The target was a nucleotidyltransferase-like protein from Gammaproteobacteria.

Target sequence: MSISKLNLPVNIAGYGFWQKLAGLPFVKAVYLFGSRARGDARPKSDIDLAVNCPEASLKQWQEVLDIVEDADTLLAINVIRYDHLGDSVFRHKIDQSKVVVYESRNA

Starting minibinder sequence: MRREELERAFEETKRALRDAINSEDLPAEFRAIKARLKALEKEVEDDEDLEDLFDDFIIELEEFVRRERERRRRRRQ

Here is the predicted structure of the unmutated complex.
């Protein structure tokens, strides 16, 4: 899957970790949220990600964390597990602004 | 924090990044540099001029990292 198929702001689209996340078979979706999704980010702004993987084991979730930890950027990446948020205020806030970066066709 | 102090911190961070790129434990060195950058960001957050300099520094560092990624990819292949 090429980077040109992902829905991302141009200035963060070139990182390799996007393709690594999208390549995990248990990942149903990757969402961008926060300032970069709203369009009001600064160069120093964090990258805020929510990953939807409802069938992932703890070991598989660790694979997501490892990819993010080893990402090829000096920017802080904050990653959360979307399927664990339930019907929370935080989940609704994410849903309000999120950009769907990747979504599996089998979802 | 004064401008001169911030500029010195930028140069030290650039040196650390160059050293980290050549280290055997790059992930650990990268994490240390990211932590230092977060600390510097906090030091400048109340001064808009210093925040703008910090943004410029981040752009410069990310470009350096991008170039090193491309260089390593070509060497490995």
């Amino acid at each position: 899957m090429s980077i040109s198929k992902l829905n991302l702001p141009v200035n963060i689209a070139g990182y390799g970790f996007w393709q690594k996340l999208a390549g995990l078979p248990f990942v149903k979706a990757v969402y961008l949220f926060g300032s970069r999704a709203r369009g009001d980010a600064r160069p120093k702004s964090d990258i805020d990600l929510a990953v939807n993987c409802p069938e992932a084991s703890l070991k598989q979730w660790q694979e997501v964390l490892d990819i993010v930890e080893d990402a090829d950027t000096l920017l802080a990446i904050n990653v959360i597990r979307y399927d664990h948020l339930g019907d929370s205020v935080f989940r609704h806030k994410i849903d309000q602004s999120k950009v769907v970066v990747y979504e599996s066709r089998n979802a | 924090m004064r401008r001169e102090e911030l500029e010195r911190a930028f140069e030290e961070t650039k040196r650390a990044l160059r050293d980290a790129i050549n280290s055997e434990d790059l992930p650990a060195e990268f994490r240390a540099i990211k932590a230092r950058l977060k600390a510097l960001e906090k030091e400048v957050e109340d001064d808009e001029d210093l925040e703008d300099l910090f943004d410029d520094f981040i752009i410069e560092l990310e470009e350096f990292v991008r170039r090193e990624r491309e260089r390593r990819r070509r060497r490995r292949q």

All structures and binding outcomes described here were computed rather than measured.

After L17Y/K34L/E41Y/V65K, the binder was predicted to bind far more loosely than the starting design, which remained the current lead. Binder L17, K34 and V65 had all packed around target L74, with K34 also hydrogen bonding to the backbone of target L75, while binder E41 had rested on target K44. The variant could not be placed reliably. Crowding L74 and losing a backbone bond were plausible causes, but the replacements could not be judged separately.

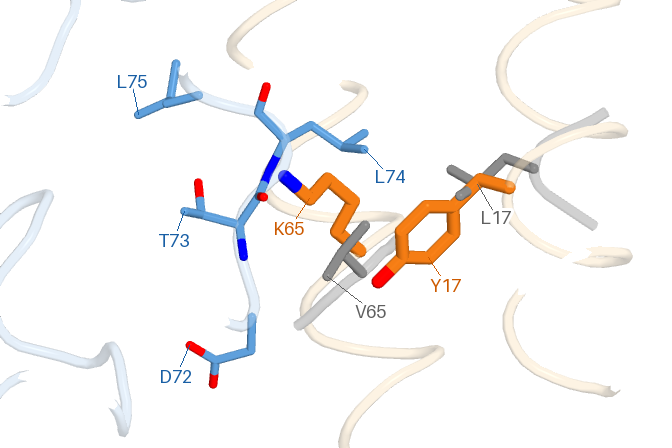
V65K and L17Y, laid onto the earlier pose beside target D72, T73, L74 and L75, with old side chains gray, new ones orange and target residues blue. In every panel, a dashed line is a polar contact in that particular model; the text goes by what most predictions agree on, which may be fewer bonds.

Versus the current lead, K34R/R66L was expected to bind about equally well, and it was not kept. In the binder's second helix, arginine 34 still packed against target L74, but its backbone hydrogen bond went to target T73 instead of L75. Binder position 66 had no lasting contact as either residue, and binder R69 lost its bond to the backbone of target D72.

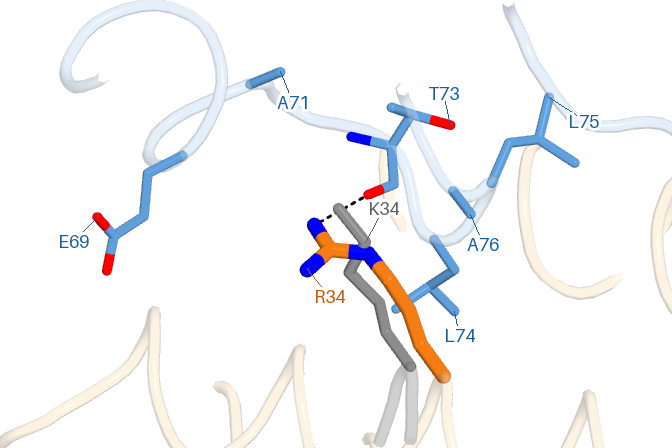
K34R beside target E69, A71 and T73 through A76.

For D55E/I58L, the prediction was a large loss of affinity, and the lead stood. From the third helix, binder D55 had packed on target R42 and P43, formed a salt bridge with R42 and hydrogen bonded to the K44 backbone. Binder I58 had lain against target K44. No dependable pose emerged for the variant. Since glutamate keeps the charge and leucine the hydrophobicity, this loop seemed sensitive to side-chain length or shape.

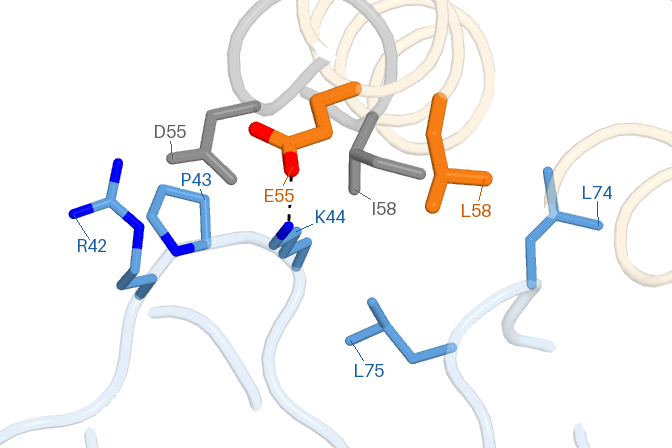
D55E and I58L beside target R42, P43, K44, L74 and L75.

Applied to the current lead, E4S/F30L/K34R/R69M favored binding in the model, and this design became the lead. Binder R34 now hydrogen bonded to the backbone of target A71, T73 and L75, a job suited to arginine's broad array of donors. Binder L30 only grazed target A71 and L74, where phenylalanine had packed on T73 and L74. Binder M69 stayed against target D72 without the former salt bridge or hydrogen bond, and S4 lay outside the interface. Binder P27 also gained packing on target D70, and E41 a salt bridge to target K44. Because K34R had brought no gain alongside R66L, the smaller residue at 30 may have given it room, though no design isolated that effect.

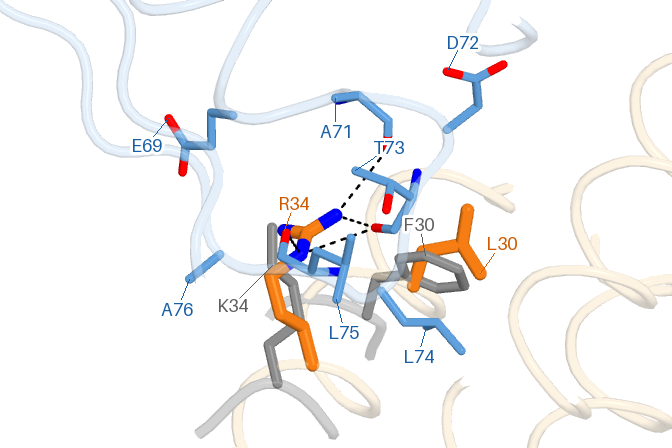
K34R and F30L beside target E69 and A71 through A76.

With K14M/E51D, the binder was predicted to bind more tightly, and both replacements were carried forward. Binder position 14 had no persistent target contact before or after. The shorter acid at 51 kept the salt bridges to target R42 and K44 but stopped packing on K44. Binder D55 gained a salt bridge to K44, while binder E41 and E48 lost theirs to K44 and R42, respectively. The charge pairing may have become better arranged, but the contacts showed no clear cause.

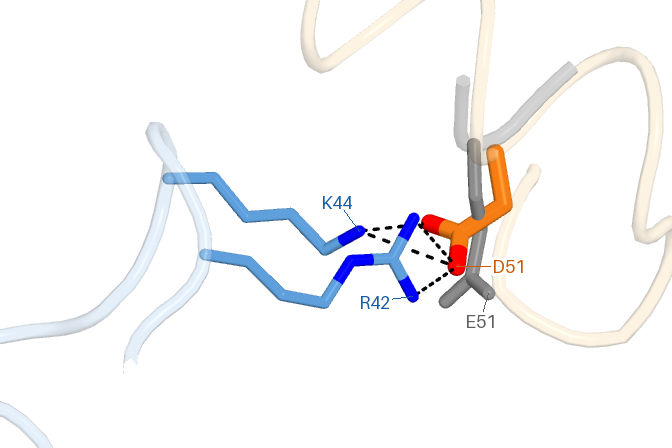
E51D beside target R42 and K44.

Compared with the current lead, R34A/D55N/E62K/R73Y was expected to bind far worse and was set aside, with no credible pose. Alanine could not make binder R34's backbone bonds, and asparagine lacked D55's charge for target R42 and K44. Binder E62 had hydrogen bonded to target Y15, T73 and the L74 backbone, where lysine would offer a donor in place of acceptors. Binder R73 had only brushed target G14. Any of the changes at 34, 55 or 62 could have been responsible.

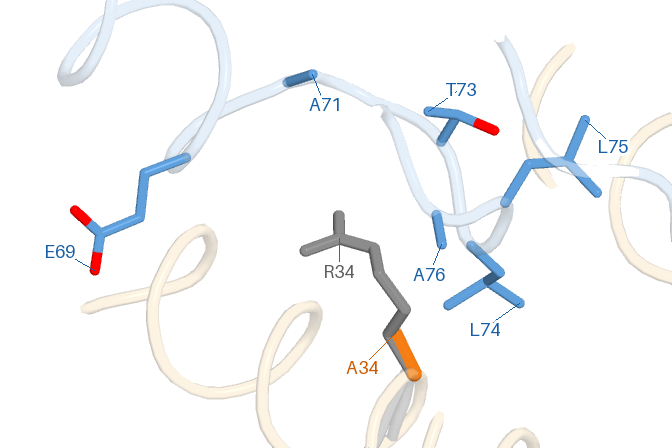
R34A, laid onto the earlier pose beside target E69, A71 and T73 through A76.

The prediction for D51E/E62D/R73S was essentially no change in affinity, so the lead stayed. Binder D62 preserved the hydrogen bonds to target Y15, T73 and the L74 backbone, suggesting that the carboxylate mattered more than its reach. Binder E51 lost its salt bridges and S73 made no stable contact, while smaller contacts shifted elsewhere. Offsetting effects remained possible.

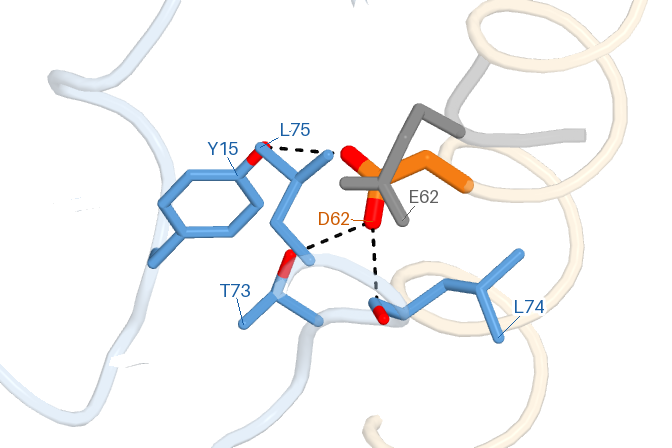
E62D beside target Y15, T73, L74 and L75.

In the model, D52Y/L61F/E62S strongly disfavored binding, and it was dropped. Binder S62 only skimmed target Y15, losing all of the glutamate's hydrogen bonds. Binder Y52 gave up the salt bridge to target R42, and D55 lost its bridge to K44. Binder F61 packed more fully on target L74 than leucine had, but this apparently could not make up for the missing polar contacts.

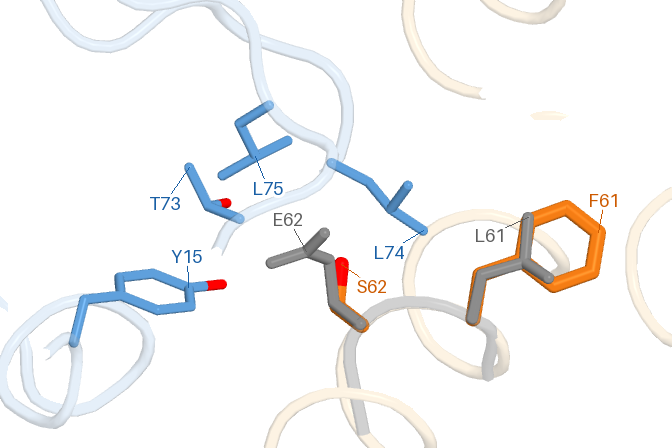
E62S and L61F beside target Y15, T73, L74 and L75.

After L37Q/I58F/E62V, the computed binding was weaker, and the lead was unchanged. Binder Q37 left target L74, and V62 kept only packing on target L75, having no side-chain group for hydrogen bonding. The larger binder F58 reached target L74 and L75 while remaining on K44, which may have softened the loss. Binder R34 traded its backbone bond from target L75 to E69, and D52 lost its salt bridge to target R42.

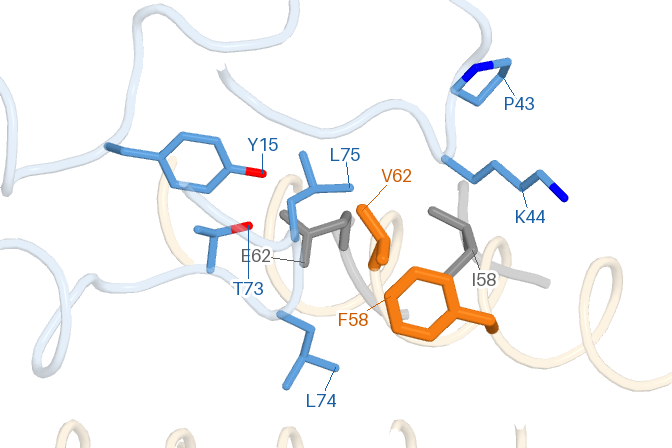
E62V and I58F beside target Y15, P43, K44, T73, L74 and L75.

Against the current lead, L17I/L37Q/D52A was predicted to bind worse and was not retained. Binder position 17 was marginal to target L74 as either leucine or isoleucine. Binder Q37 again withdrew from L74, and A52 could not pair with target R42. With position 62 unchanged, the result pointed to the hydrophobic contact at 37, the charge at 52, or both.

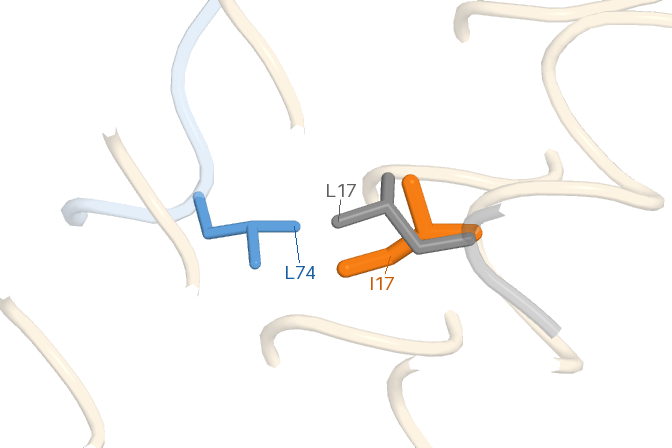
L17I beside target L74.

For P27L/R31N/K38F/E62M, the expected result was a steep fall in affinity, and the lead held. Binder P27 had packed on target D70, R31 had formed salt bridges with target E69 and D70, and K38 with target D46. The replacements removed those charges along with the carboxylate of binder E62. The model found no convincing pose, consistent with stripping polar partners from several places at once.

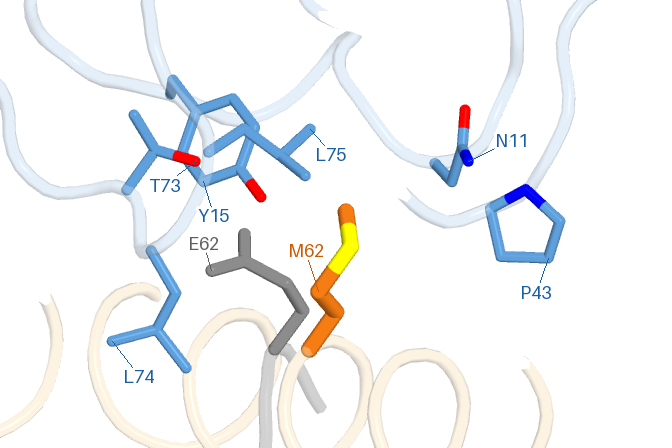
E62M beside target N11, Y15, P43, T73, L74 and L75.

Introduced into the current lead, I21F/I33L/L61V was predicted to favor binding, and it took over as lead. Binder V61 packed on target L74, which leucine had scarcely reached, while binder L33 loosened its contact with L74 and V65 lost its own. Position 21 did not engage the target as either residue. A better fit around L74 or within the binder's core was possible, but these small shifts did not establish why the design improved.

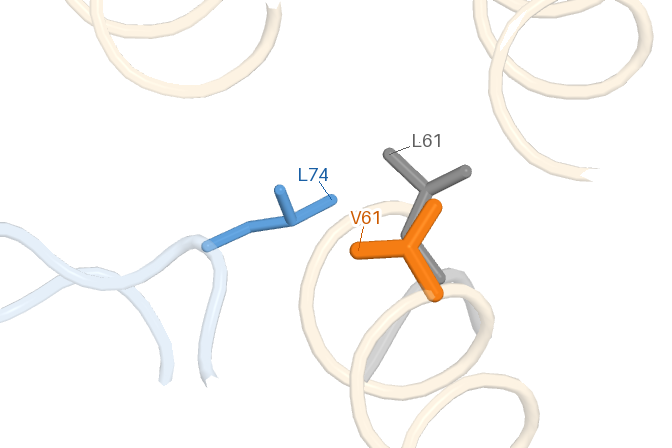
L61V beside target L74.

With L30W/R31I/E41R/D51G, the binder was expected to bind much more loosely, and the design was discarded. Binder W30 packed on target T73 and L74 and hydrogen bonded to the A71 backbone. Binder R41 bonded to the target K44 backbone and paired with target D46, which binder K38 no longer did. However, binder I31 lost the salt bridges to target E69 and D70, and G51 replaced those to R42 and K44 with a backbone hydrogen bond. The new contacts seemed a poor exchange for the lost charge pairs, and glycine may also have weakened the helix.

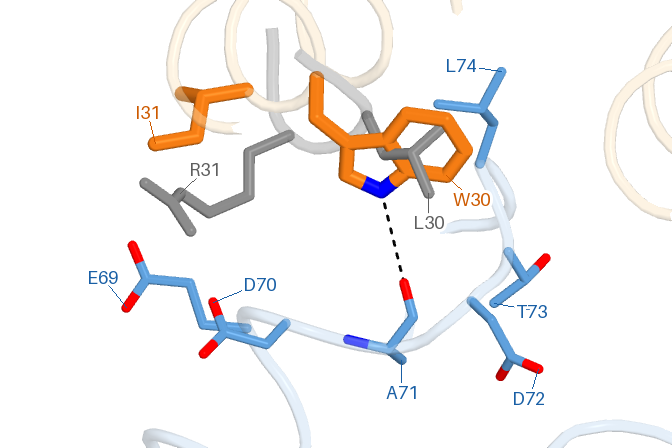
L30W and R31I beside target E69 through L74.

Relative to the current lead, R31Y/L37F bound far worse in the prediction and was not adopted. Binder Y31 hardly met target E69 and, being uncharged, could not replace arginine's salt bridges to E69 and D70. Binder F37, though larger than leucine, made only a glancing contact with target L74, and D55 stopped packing on target K44. Aromatic bulk appeared to substitute poorly for charge at 31, for fit at 37, or for both.

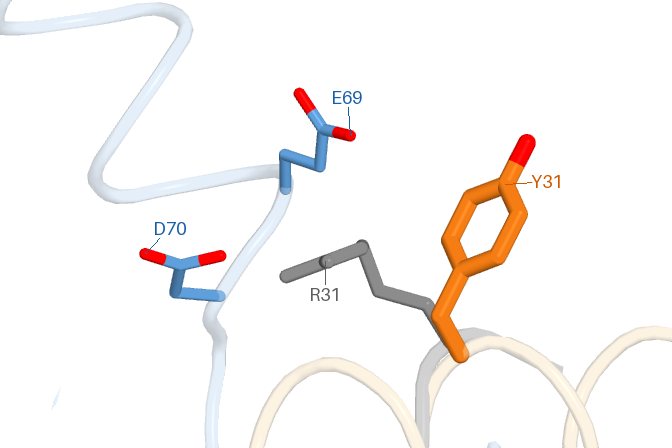
R31Y beside target E69 and D70.

The modelled outcome of R34Q/F54R/I59S was a large loss of affinity, leaving the lead in place. Binder R34 had bonded to the backbone of target E69, A71, T73 and L75, a span glutamine was unlikely to cover. Binder F54 and I59 had packed on target K44 and P43, respectively, and arginine at 54 would bring like charges together. With no trustworthy pose for the variant, these explanations remained inferences.

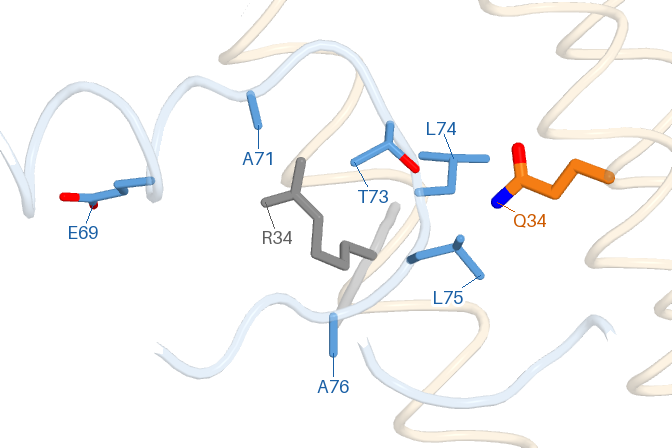
R34Q, laid onto the earlier pose beside target E69, A71 and T73 through A76.

Applied to the current lead, D55T/E62Y was predicted to disfavor binding heavily, and it was not taken forward. It removed the binder carboxylate facing target R42 and K44 as well as the one bonded to target Y15, T73 and the L74 backbone. The complex could not be modelled with confidence, suggesting that hydroxyl groups could not stand in for both acids.

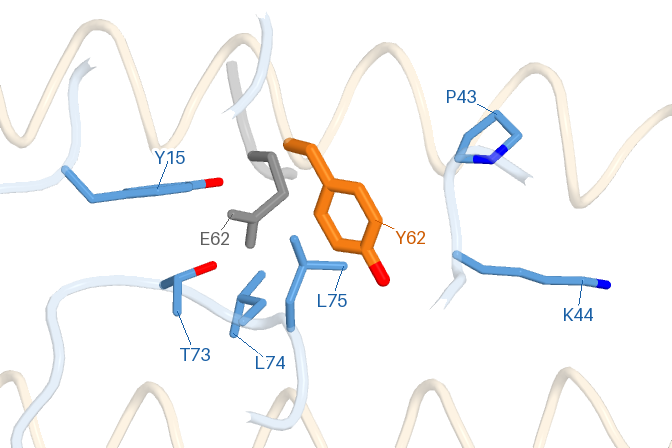
E62Y beside target Y15, P43, K44, T73, L74 and L75.

The best design overall was the lead produced by I21F/I33L/L61V, which differed from the start by E4S/K14M/I21F/F30L/I33L/K34R/E51D/L61V/R69M. It had a confidently modelled interface and was predicted to bind far better than the starting binder.

Final sequence: MRRSELERAFEETMRALRDAFNSEDLPAELRALRARLKALEKEVEDDEDLDDLFDDFIIEVEEFVRREMERRRRRRQ

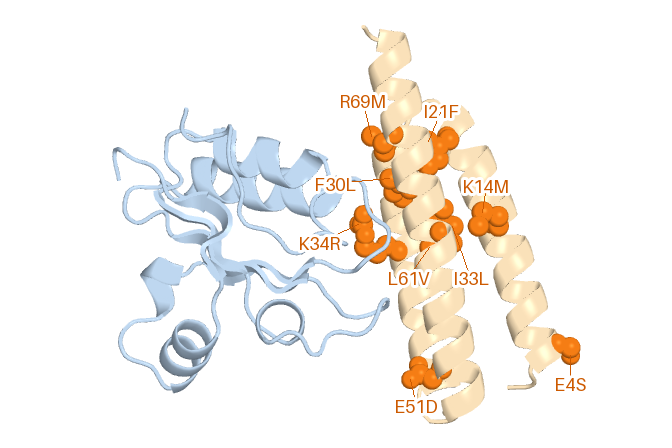
The whole final complex, with the target pale blue, the binder pale orange and side chains that differ from the start as orange spheres.

The predictions favored a binder that gripped two target loops, although replacements always came in groups and single-position preferences were therefore inferred. Around target L74, they favored aliphatic side chains at binder 17, 30, 37 and 61. The exposed backbone of that loop was best served by binder R34 and by a carboxylate at 62, either glutamate or aspartate, which also reached target Y15. At the target's R42–K44 loop, they favored aspartates at binder 51, 52 and 55, with F54, I58 and I59 packing on P43 and K44. Binder R31 and K38 supplied positive charge for target E69/D70 and D46, respectively.

The replacements to avoid were those that removed the acid at 62, changed D55 even to glutamate, took the positive charge from 31 or 34, or put glutamine or phenylalanine at 37. Every design containing one was predicted to bind worse, and added aromatic packing never made up for the lost polar contacts.